The binder covers a mostly helical surface of the Imm32 family immunity protein from Stackebrandtia soli, where exposed phenylalanines lie among arginines and asparagines, bordered by a loop rich in aromatic residues. Every complex described here is modeled, and every binding outcome is a prediction drawn from those models, not a measurement.

Target sequence: MIVLAIRYIDLDGELGLDGTFSSFVALGQLLRRGSGDMDLATADDPYPYVGSLSRIIVRQSNRKIVMRVVDGKDFEACGNMDSLRQLARNVENFAASAYGKDHLHVDYYPDHFYLDEESVSLVVRVDPALE

Starting antibody Fv: VH: QVQLVESGGGVVQPGRSLRLSCAASGFTIRYYEMHWVRQAPGKGLEWVAVMLISGEFTDYVDSVKGRFTISRDNSKNTLYLQMNRLRAEDTAVYYCARLEVELDIRIRPYRPTGLAVWGQGTTVTVSS VL: DIQMTQSPSSLSASVGDRVTITCRASQGINNYLGWYQQKPGKAPKRLIYAASKLQSGVPSRFSGSGSGTEFTLTISSVQPEDFVTYYCLQVYSDAATFGGGTKVEIK

Structure prediction before any mutation:
């Protein structure tokens, strides 16, 4: 069962990415394939956020990853294969290592290993209670 | 206490098969990248194979592609290396090792740092 | 595949000497480089990770430097137990790669 959600207060701001370990493994597989999509869990009550996205899309480019929201509903990660692999490895290891209230920030900064400028920011959390 | 114990080595003839096991204790193998590394007598260390956390993704050194298969059984907390069509040059001590990661608090990616947890190795000898 | 060129393949030193070992990567690997010591008949032991961070329990005479493609392990004052073999390892790619090794021998 997919238990992976992206929720927002502001579509141009920081997005919350929450899921189970198994769902982050599935996300890692999608990122490493370099193309495709997966459905996100949506909920009637996105609290503490105001809305949720419907789908993750992964596409290839010749740049480091640009993460953005498309059409107000889809989250897109578009980048070169090496950058997508690095994001996948980071998310997988975080999901495997997370304890308690741990979270991972995926935020652009100059000379970022795998993100390019113009990316939206993510805060990644693992919810072990959903496993 | 974190521990890896390899087994299944032995003396076999060229062209035969052998399966190595790596039993893990003190941690859950599903949550780590796991590697096989070998060392031929009098030679350097050679990376052999990796099982990524996803389990769908594996990779191998070119000399063993198509002959060796890395796998794991999460219910037994054990990593395996199936070695088919063995050759004399596969003679080595085989180690399993766990990839370590750390959070770099200043730049915030989880970063692989290397292989800090090793087994003591199991010896495979391929001879006529 | 990322190739790791380690030099020298062997060297001779006296107790107390400063020893320097280098590794060059065929492409940039950031700081995803570790240094390992191996005594005969034993599994390798990690000394340095992230190019320059000292593993807990490793003596301070060991240090690492470098980033990108060029990396150095230094032993500031070689001790009798240090006359063993050293390897670098890149973990930037999923397929990790060792250098060829450096045997440090007593002069």
């Amino acid at each position: 069962m997919i238990v992976l959600a992206i929720r927002y207060i502001d579509l141009d701001g920081e997005l919350g990415l929450d899921g189970t370990f198994s769902s982050f493994v599935a996300l890692g597989q999608l990122l490493r394939r370099g193309s495709g999509d997966m459905d996100l869990a949506t909920a009637d009550d996105p609290y503490p956020y105001v809305g949720s996205l419907s789908r993750i899309i992964v596409r290839q480019s010749n740049r480091k990853i640009v993460m953005r929201v498309v059409d107000g509903k889809d989250f897109e990660a578009c980048g070169n294969m090496d950058s997508l692999r690095q994001l996948a490895r980071n998310v997988e290891n975080f999901a495997a290592s997370a304890y308690g209230k741990d979270h991972l920030h995926v935020d652009y900064y100059p000379d970022h290993f795998y993100l390019d400028e113009e990316s939206v920011s993510l805060v990644v959390r693992v919810d072990p209670a959903l496993e | 206490q974190v521990q890896l114990v390899e087994s299944g080595g032995g003396v076999v003839q060229p062209g035969r098969s052998l399966r190595l096991s790596c039993a893990a204790s003190g941690f859950t193998i599903r949550y780590y990248e796991m590697h096989w590394v070998r060392q031929a007598p009098g030679k350097g260390l050679e990376w052999v194979a990796v099982m990524l956390i996803s389990g769908e993704f594996t990779d191998y050194v070119d000399s063993v592609k198509g002959r060796f298969t890395i796998s794991r059984d999460n219910s037994k907390n054990t990593l395996y290396l199936q070695m088919n069509r063995l050759r004399a040059e596969d003679t080595a001590v085989y180690y399993c090792a766990r990839l370590e990661v750390e959070l770099d608090i200043r730049i915030r990616p989880y970063r692989p740092t290397g292989l800090a947890v090793w087994g003591q190795g199991t010896t495979v000898t391929v001879s006529s | 595949d990322i190739q790791m060129t380690q030099s020298p393949s062997s060297l001779s030193a006296s107790v107390g000497d400063r020893v320097t070992i280098t590794c060059r990567a065929s492409q940039g690997i950031n700081n995803y480089l570790g240094w390992y010591q191996q005594k005969p008949g034993k599994a390798p032991k990690r000394l340095i990770y992230a190019a320059s961070k000292l593993q807990s329990g490793v003596p301070s005479r060991f240090s690492g430097s470098g980033s990108g493609t060029e990396f150095t392990l230094t032993i500031s004052s070689v001790q009798p137990e240090d006359f063993v073999t050293y390897y670098c390892l890149q973990v930037y790619s999923d397929a990790a790669t060792f250098g060829g090794g450096t045997k440090v021998e007593i002069k």

HC and LC mark the binder's heavy and light chains, and numbering is sequential along each chain.

What happens when HC L99G removes a side chain from CDR-H3? The replacement is predicted to be harmful. HC Leu99 only grazes target Arg89, yet the glycine design has no reliable binding pose, so the leucine may be supporting its own loop. The starting design remains the parent, the best so far and the basis for the next design.

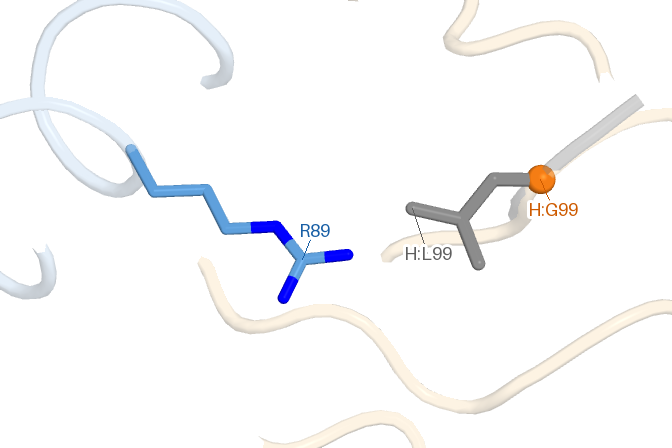
HC L99G beside target Arg89, with the old side chain gray, the new residue orange and the target blue. Dashes in these pictures mark polar contacts in a single prediction; some don't hold up in repeat predictions, and the text doesn't count them.

How does HC F57D/I105E, which exchanges hydrophobic residues for acids, fare? Predicted binding is stronger, and this design becomes the parent. The contacts do not explain why. In CDR-H2, Asp57 gives up the phenylalanine's packing against target Gln29 and Arg32 and sits near the like charge of target Glu92, while HC position 105 has no steady contact before or after.

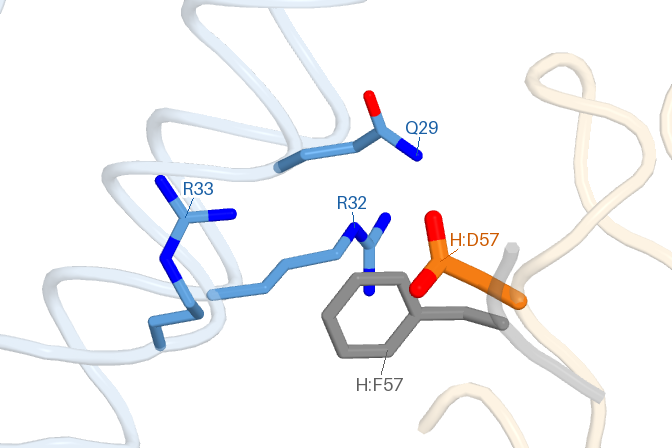
HC F57D with target Gln29, Arg32 and Arg33.

What follows from HC E33R with LC V91I/S93R? Predicted binding is much weaker, and no dependable pose emerges. In the parent, target Arg89 forms a salt bridge with HC Glu33, hydrogen-bonds to the LC Val91 backbone and brushes LC Ser93. Surrounding it with more arginines probably turns attraction into repulsion, though no single replacement can be blamed.

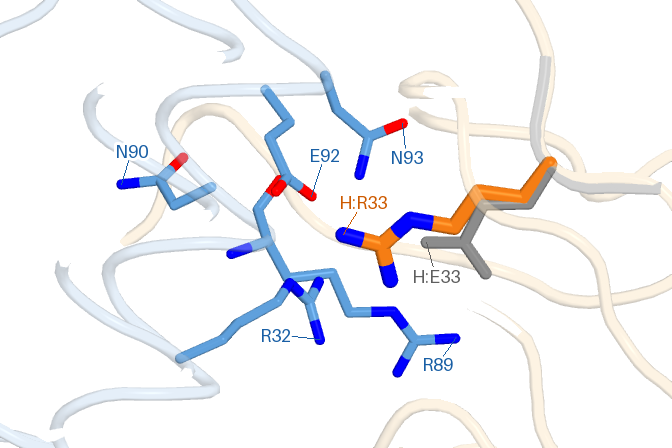
HC E33R laid onto the parent's pose, near target Arg89, Glu92 and Asn93.

What does HC I107T/P109R with LC N30L do? The combination is predicted to be helpful and is carried forward. In CDR-H3, Ile107 and Pro109 only skim the target, whereas Thr107 rests against target Tyr109 and Arg109 against target Phe113. LC Leu30, like the asparagine before it, also meets Phe113. Better coverage of this aromatic loop may explain the joint gain.

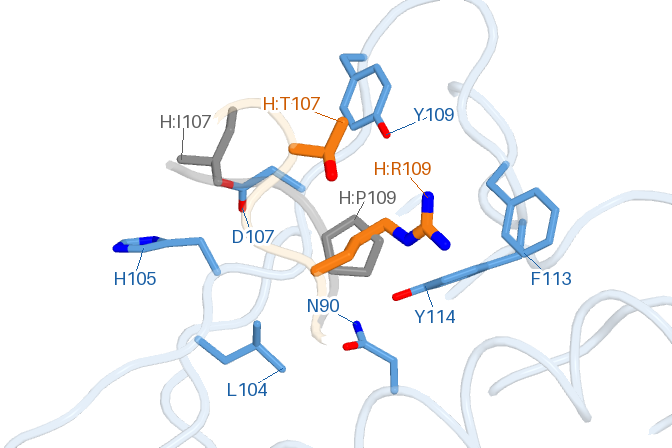
HC I107T/P109R with target Leu104, His105, Tyr109 and Phe113.

How does exchanging aromatic rings in HC Y31F/Y110W affect the design? It is predicted to be harmful. HC Phe31 still lies against target Phe21 and Ala96 and also reaches Tyr99. HC Trp110 adds a backbone hydrogen bond to target Asn93 but leaves Leu104, and HC Ile53 loses its contact with Asn93. The pair may shift the fit unfavorably.

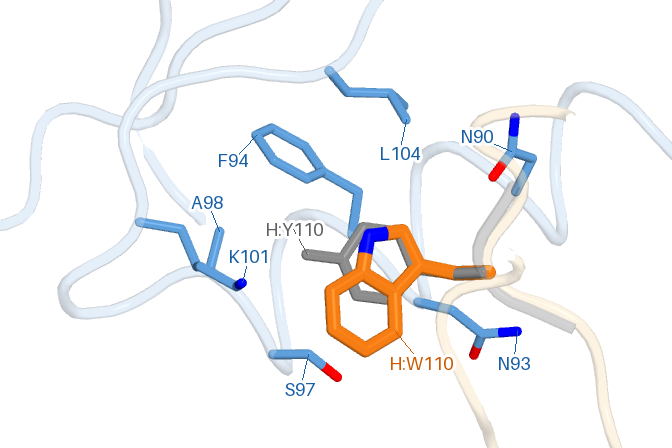
HC Y110W with target Asn93, Phe94, Ser97 and Leu104.

What about the smaller side chains of HC D57S/Y110V? Predicted binding is weaker. HC Ser57 removes the charge near target Glu92, but HC Val110 touches only target Asn90 and Leu104, without the tyrosine's backbone hydrogen bond or its packing against Asn93, Phe94 and Ser97. HC Thr107 and Arg109 also leave the aromatic loop, and gains elsewhere apparently do not compensate.

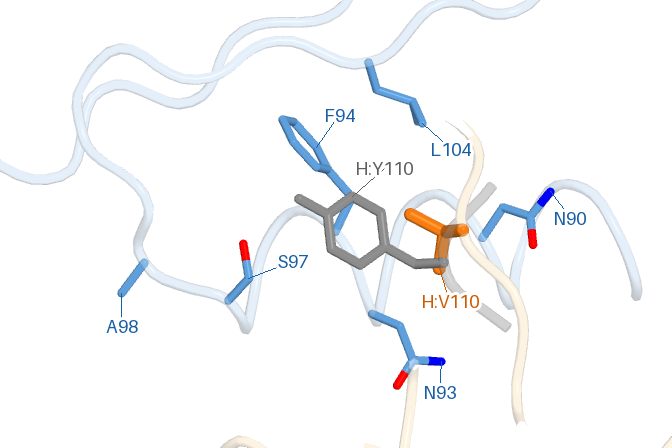
HC Y110V with target Asn90, Phe94 and Leu104.

Where does HC R30K/Y110L with LC D94F lead? This set is predicted to be harmful. HC Lys30 loosens the contact with target Phe21, and HC Leu110 no longer reaches target Ser97 or Leu104. LC Phe94 offers only packing where the aspartate forms salt bridges with target Arg32, Arg85 and Arg89. CDR-H3 again loses contacts with the aromatic loop, so several causes are plausible.

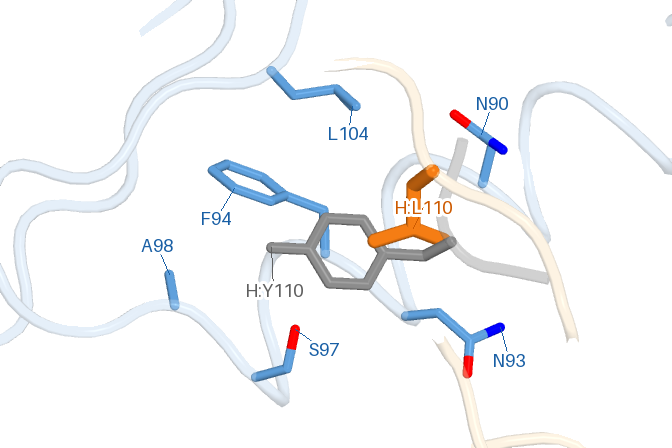
HC Y110L with target Asn90, Asn93, Phe94 and Ser97.

What is the effect of HC T107A with LC Y92I? The pair is predicted to be harmless but no improvement, so the parent stays. HC Ala107 retains little contact with target Tyr109. LC Ile92, lacking a hydroxyl, loses the hydrogen bond to target Asp82, but keeps a backbone bond to Arg89 and gains contact with Phe113, which may offset the losses.

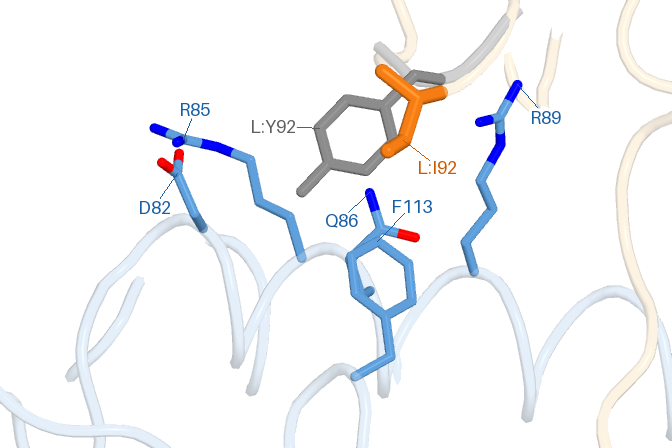
LC Y92I with target Asp82, Gln86, Arg89 and Phe113.

How does HC I53S in CDR-H2 fare on its own? Predicted binding is far weaker. HC Ile53 nestles against target Phe21, Glu92 and Asn93, and with serine the model finds no convincing pose. A small polar residue probably cannot cover the phenylalanine ring as the branched hydrocarbon does.

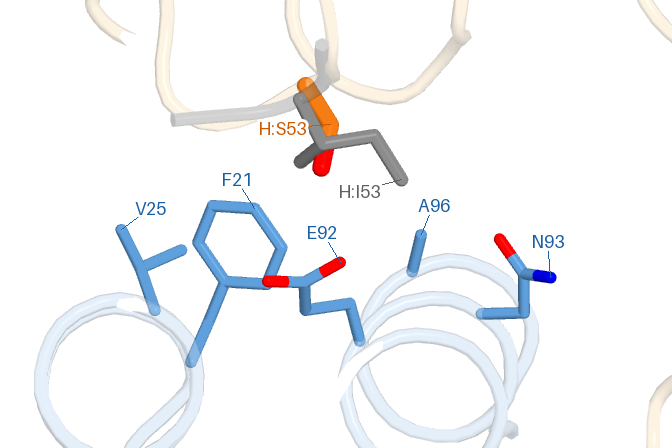
HC I53S with target Phe21, Glu92 and Asn93.

What results from HC L52A/Y110M with LC Y32H? Predicted binding is essentially unchanged, and the parent is kept. HC position 52 stays at the fringe of the interface. HC Met110 preserves the backbone bond to target Asn90 and the packing against Asn93 and Phe94, but not Ser97 or Leu104. LC His32 picks up target Phe113 as HC Arg109 releases it, so gains and losses may balance.

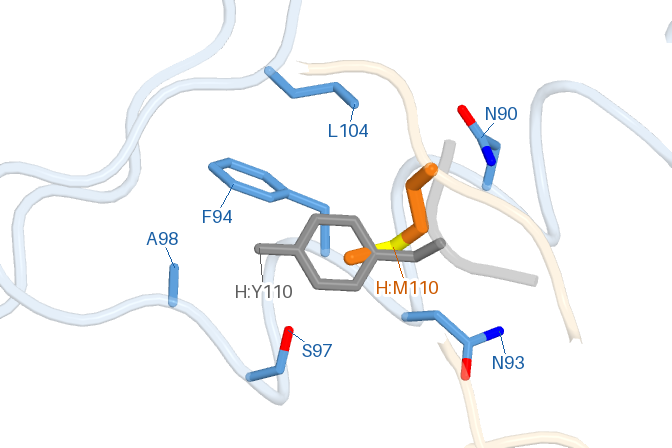
HC Y110M with target Asn90, Asn93 and Phe94.

How does the parent respond to HC I53A/R109V with LC L30E? The set is predicted to be very harmful, leaving no trustworthy pose. Both HC Arg109 and LC Leu30 ordinarily lie against target Phe113, and HC Ile53 against target Phe21. Shortening that isoleucine is a likely cause, given the serine result, though the other replacements may contribute.

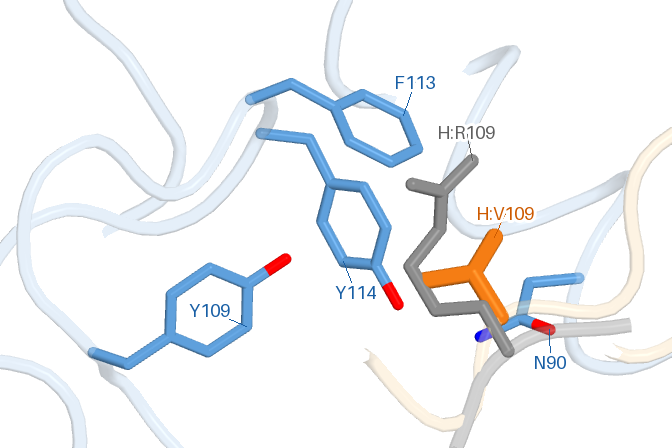
HC R109V with target Asn90, Tyr109 and Phe113.

What happens with HC S54R alone? Predicted binding becomes much weaker. HC Ser54 fits against target Gln29, while the arginine design cannot be placed reliably. A long, positive side chain may be crowded by this helix or repelled by nearby target Arg32 and Arg33.

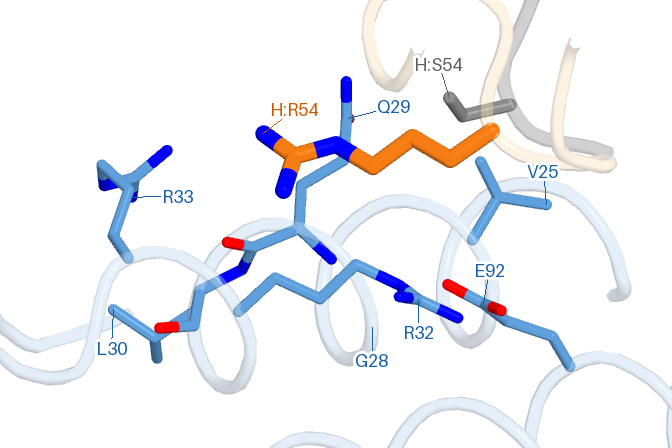
HC S54R laid onto the parent's pose, near target Gln29, Arg32 and Arg33.

And HC S54Y together with LC Y92T? This is also predicted to be very harmful, with no settled pose. Tyrosine is uncharged, which suggests that bulk is the difficulty beside target Gln29. However, the design also removes LC Tyr92, the hydrogen-bond partner of target Asp82, so the cause is not isolated.

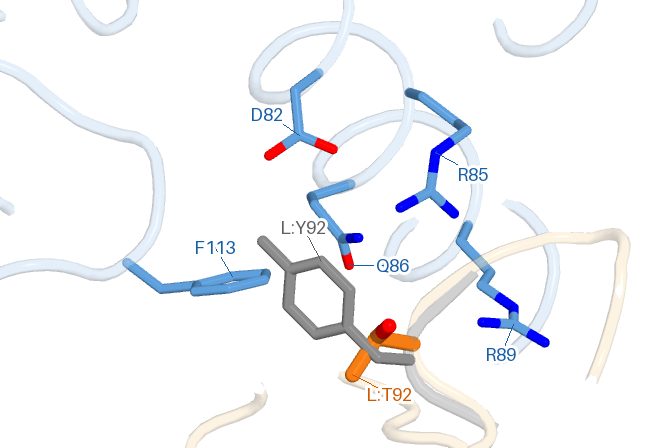
LC Y92T laid onto the parent's pose, near target Asp82, Arg85 and Arg89.

What does reversing a CDR-H3 charge with HC R109D do? Predicted binding is much stronger, making this the new parent. HC Asp109 keeps the contact with target Phe113 and adds packing and a hydrogen bond to target Asn90. HC Tyr110 gains a backbone bond to target Asn93, although HC Ile53 loses touch with that residue, and HC Arg111 now meets Phe113. The short carboxylate seems well placed to accept a bond from the asparagine and seat the loop.

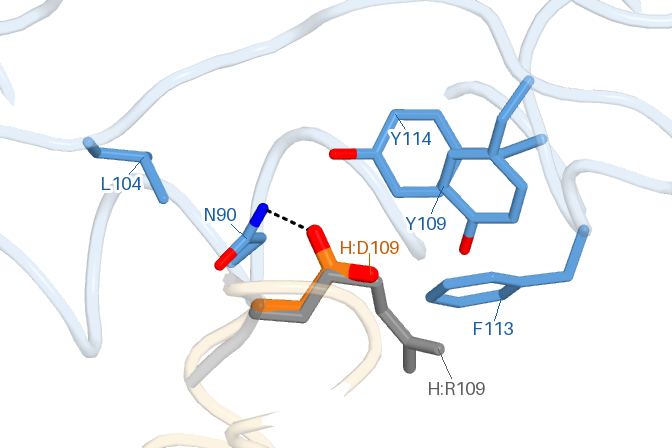
HC R109D with target Asn90 and Phe113.

How does HC T58K/R106K with LC D94E compare? It is predicted to be harmless, without a gain, and is not adopted. Neither HC position holds a steady contact before or after. LC Glu94 maintains the salt bridges with target Arg32, Arg85 and Arg89, whose flexible side chains apparently accommodate either acid.

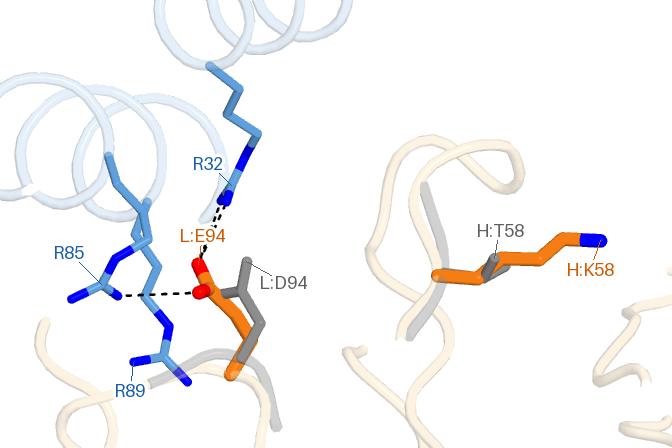
LC D94E and HC T58K with target Arg32, Arg85 and Arg89.

What comes of reshaping CDR-L3 with LC V91I/Y92W/D94G? Predicted binding is about the same, so the parent stands. LC Ile91 keeps the backbone bond to target Arg89, and LC Trp92 still hydrogen-bonds to target Asp82 while also reaching Phe113. LC Gly94 forfeits the salt bridges. Either they matter less than they appear to, or the accompanying replacements make up for them.

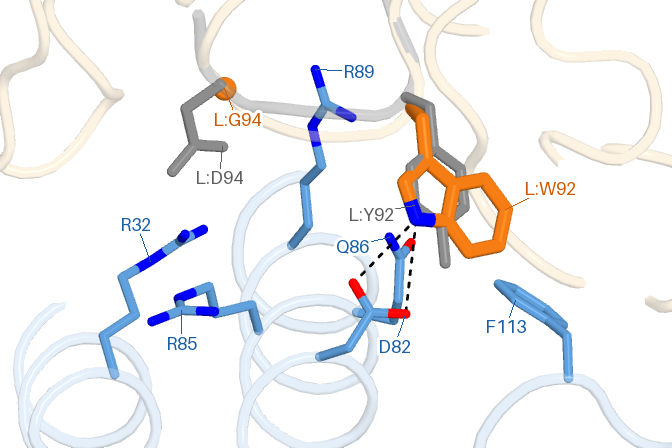
LC Y92W/D94G with target Asp82, Arg85, Arg89 and Phe113.

What is the outcome of HC R108S/Y110D with LC L30N? The set is predicted to be harmful. HC Ser108 gains a backbone bond to target Lys101, but HC Asp110, despite keeping its backbone bonds, loses target Ser97 and Leu104. LC Asn30 and HC Asp109 draw away from target Phe113, although LC Tyr32 moves in. Reduced nonpolar contact is a plausible cause.

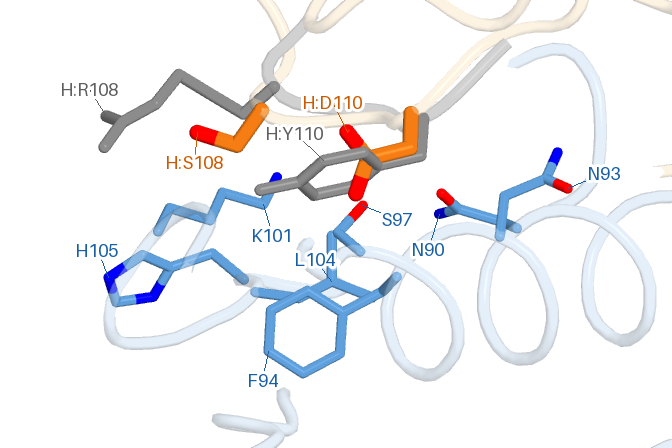
HC R108S/Y110D with target Phe94, Ser97, Lys101 and Leu104.

The best design overall carries HC F57D/I105E/I107T/P109D and LC N30L. Its predicted binding is much stronger than that of the starting design, and its interface is modeled with confidence.

Final sequence: VH: QVQLVESGGGVVQPGRSLRLSCAASGFTIRYYEMHWVRQAPGKGLEWVAVMLISGEDTDYVDSVKGRFTISRDNSKNTLYLQMNRLRAEDTAVYYCARLEVELDERTRDYRPTGLAVWGQGTTVTVSS VL: DIQMTQSPSSLSASVGDRVTITCRASQGILNYLGWYQQKPGKAPKRLIYAASKLQSGVPSRFSGSGSGTEFTLTISSVQPEDFVTYYCLQVYSDAATFGGGTKVEIK

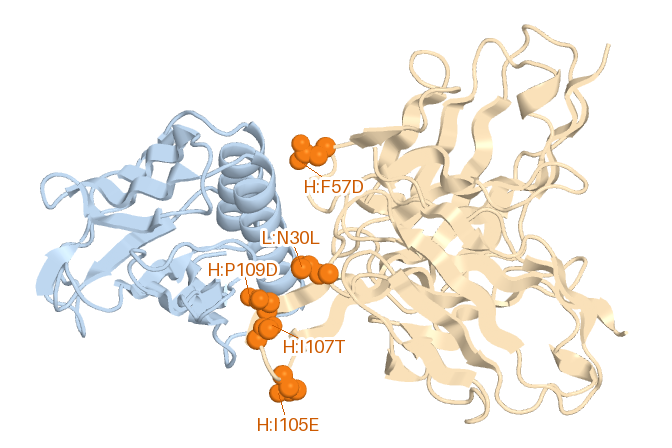
The whole final complex, with the target pale blue, the binder pale orange and side chains that differ from the start as orange spheres.

The predictions favor a binder with a substantial hydrophobic residue at HC 53 against target Phe21, a small one at HC 54 beside target Gln29, and aspartate at HC 109 to engage target Asn90 and Phe113. Leucine is also preferred to glycine at HC 99. Single replacements support each of these choices.

Combined replacements give less certain guidance. They favor HC Glu33 opposite target Arg89, HC Thr107 and LC Leu30 on the aromatic loop, and HC Tyr110 across target Asn93, Phe94, Ser97 and Leu104, with methionine tolerated there in one combination. CDR-L3 appears more forgiving, with the tolerated designs retaining backbone bonding to target Arg89. The predictions argue against shrinking HC 53, enlarging HC 54, putting short side chains at HC 110 or crowding target Arg89 with positive charge.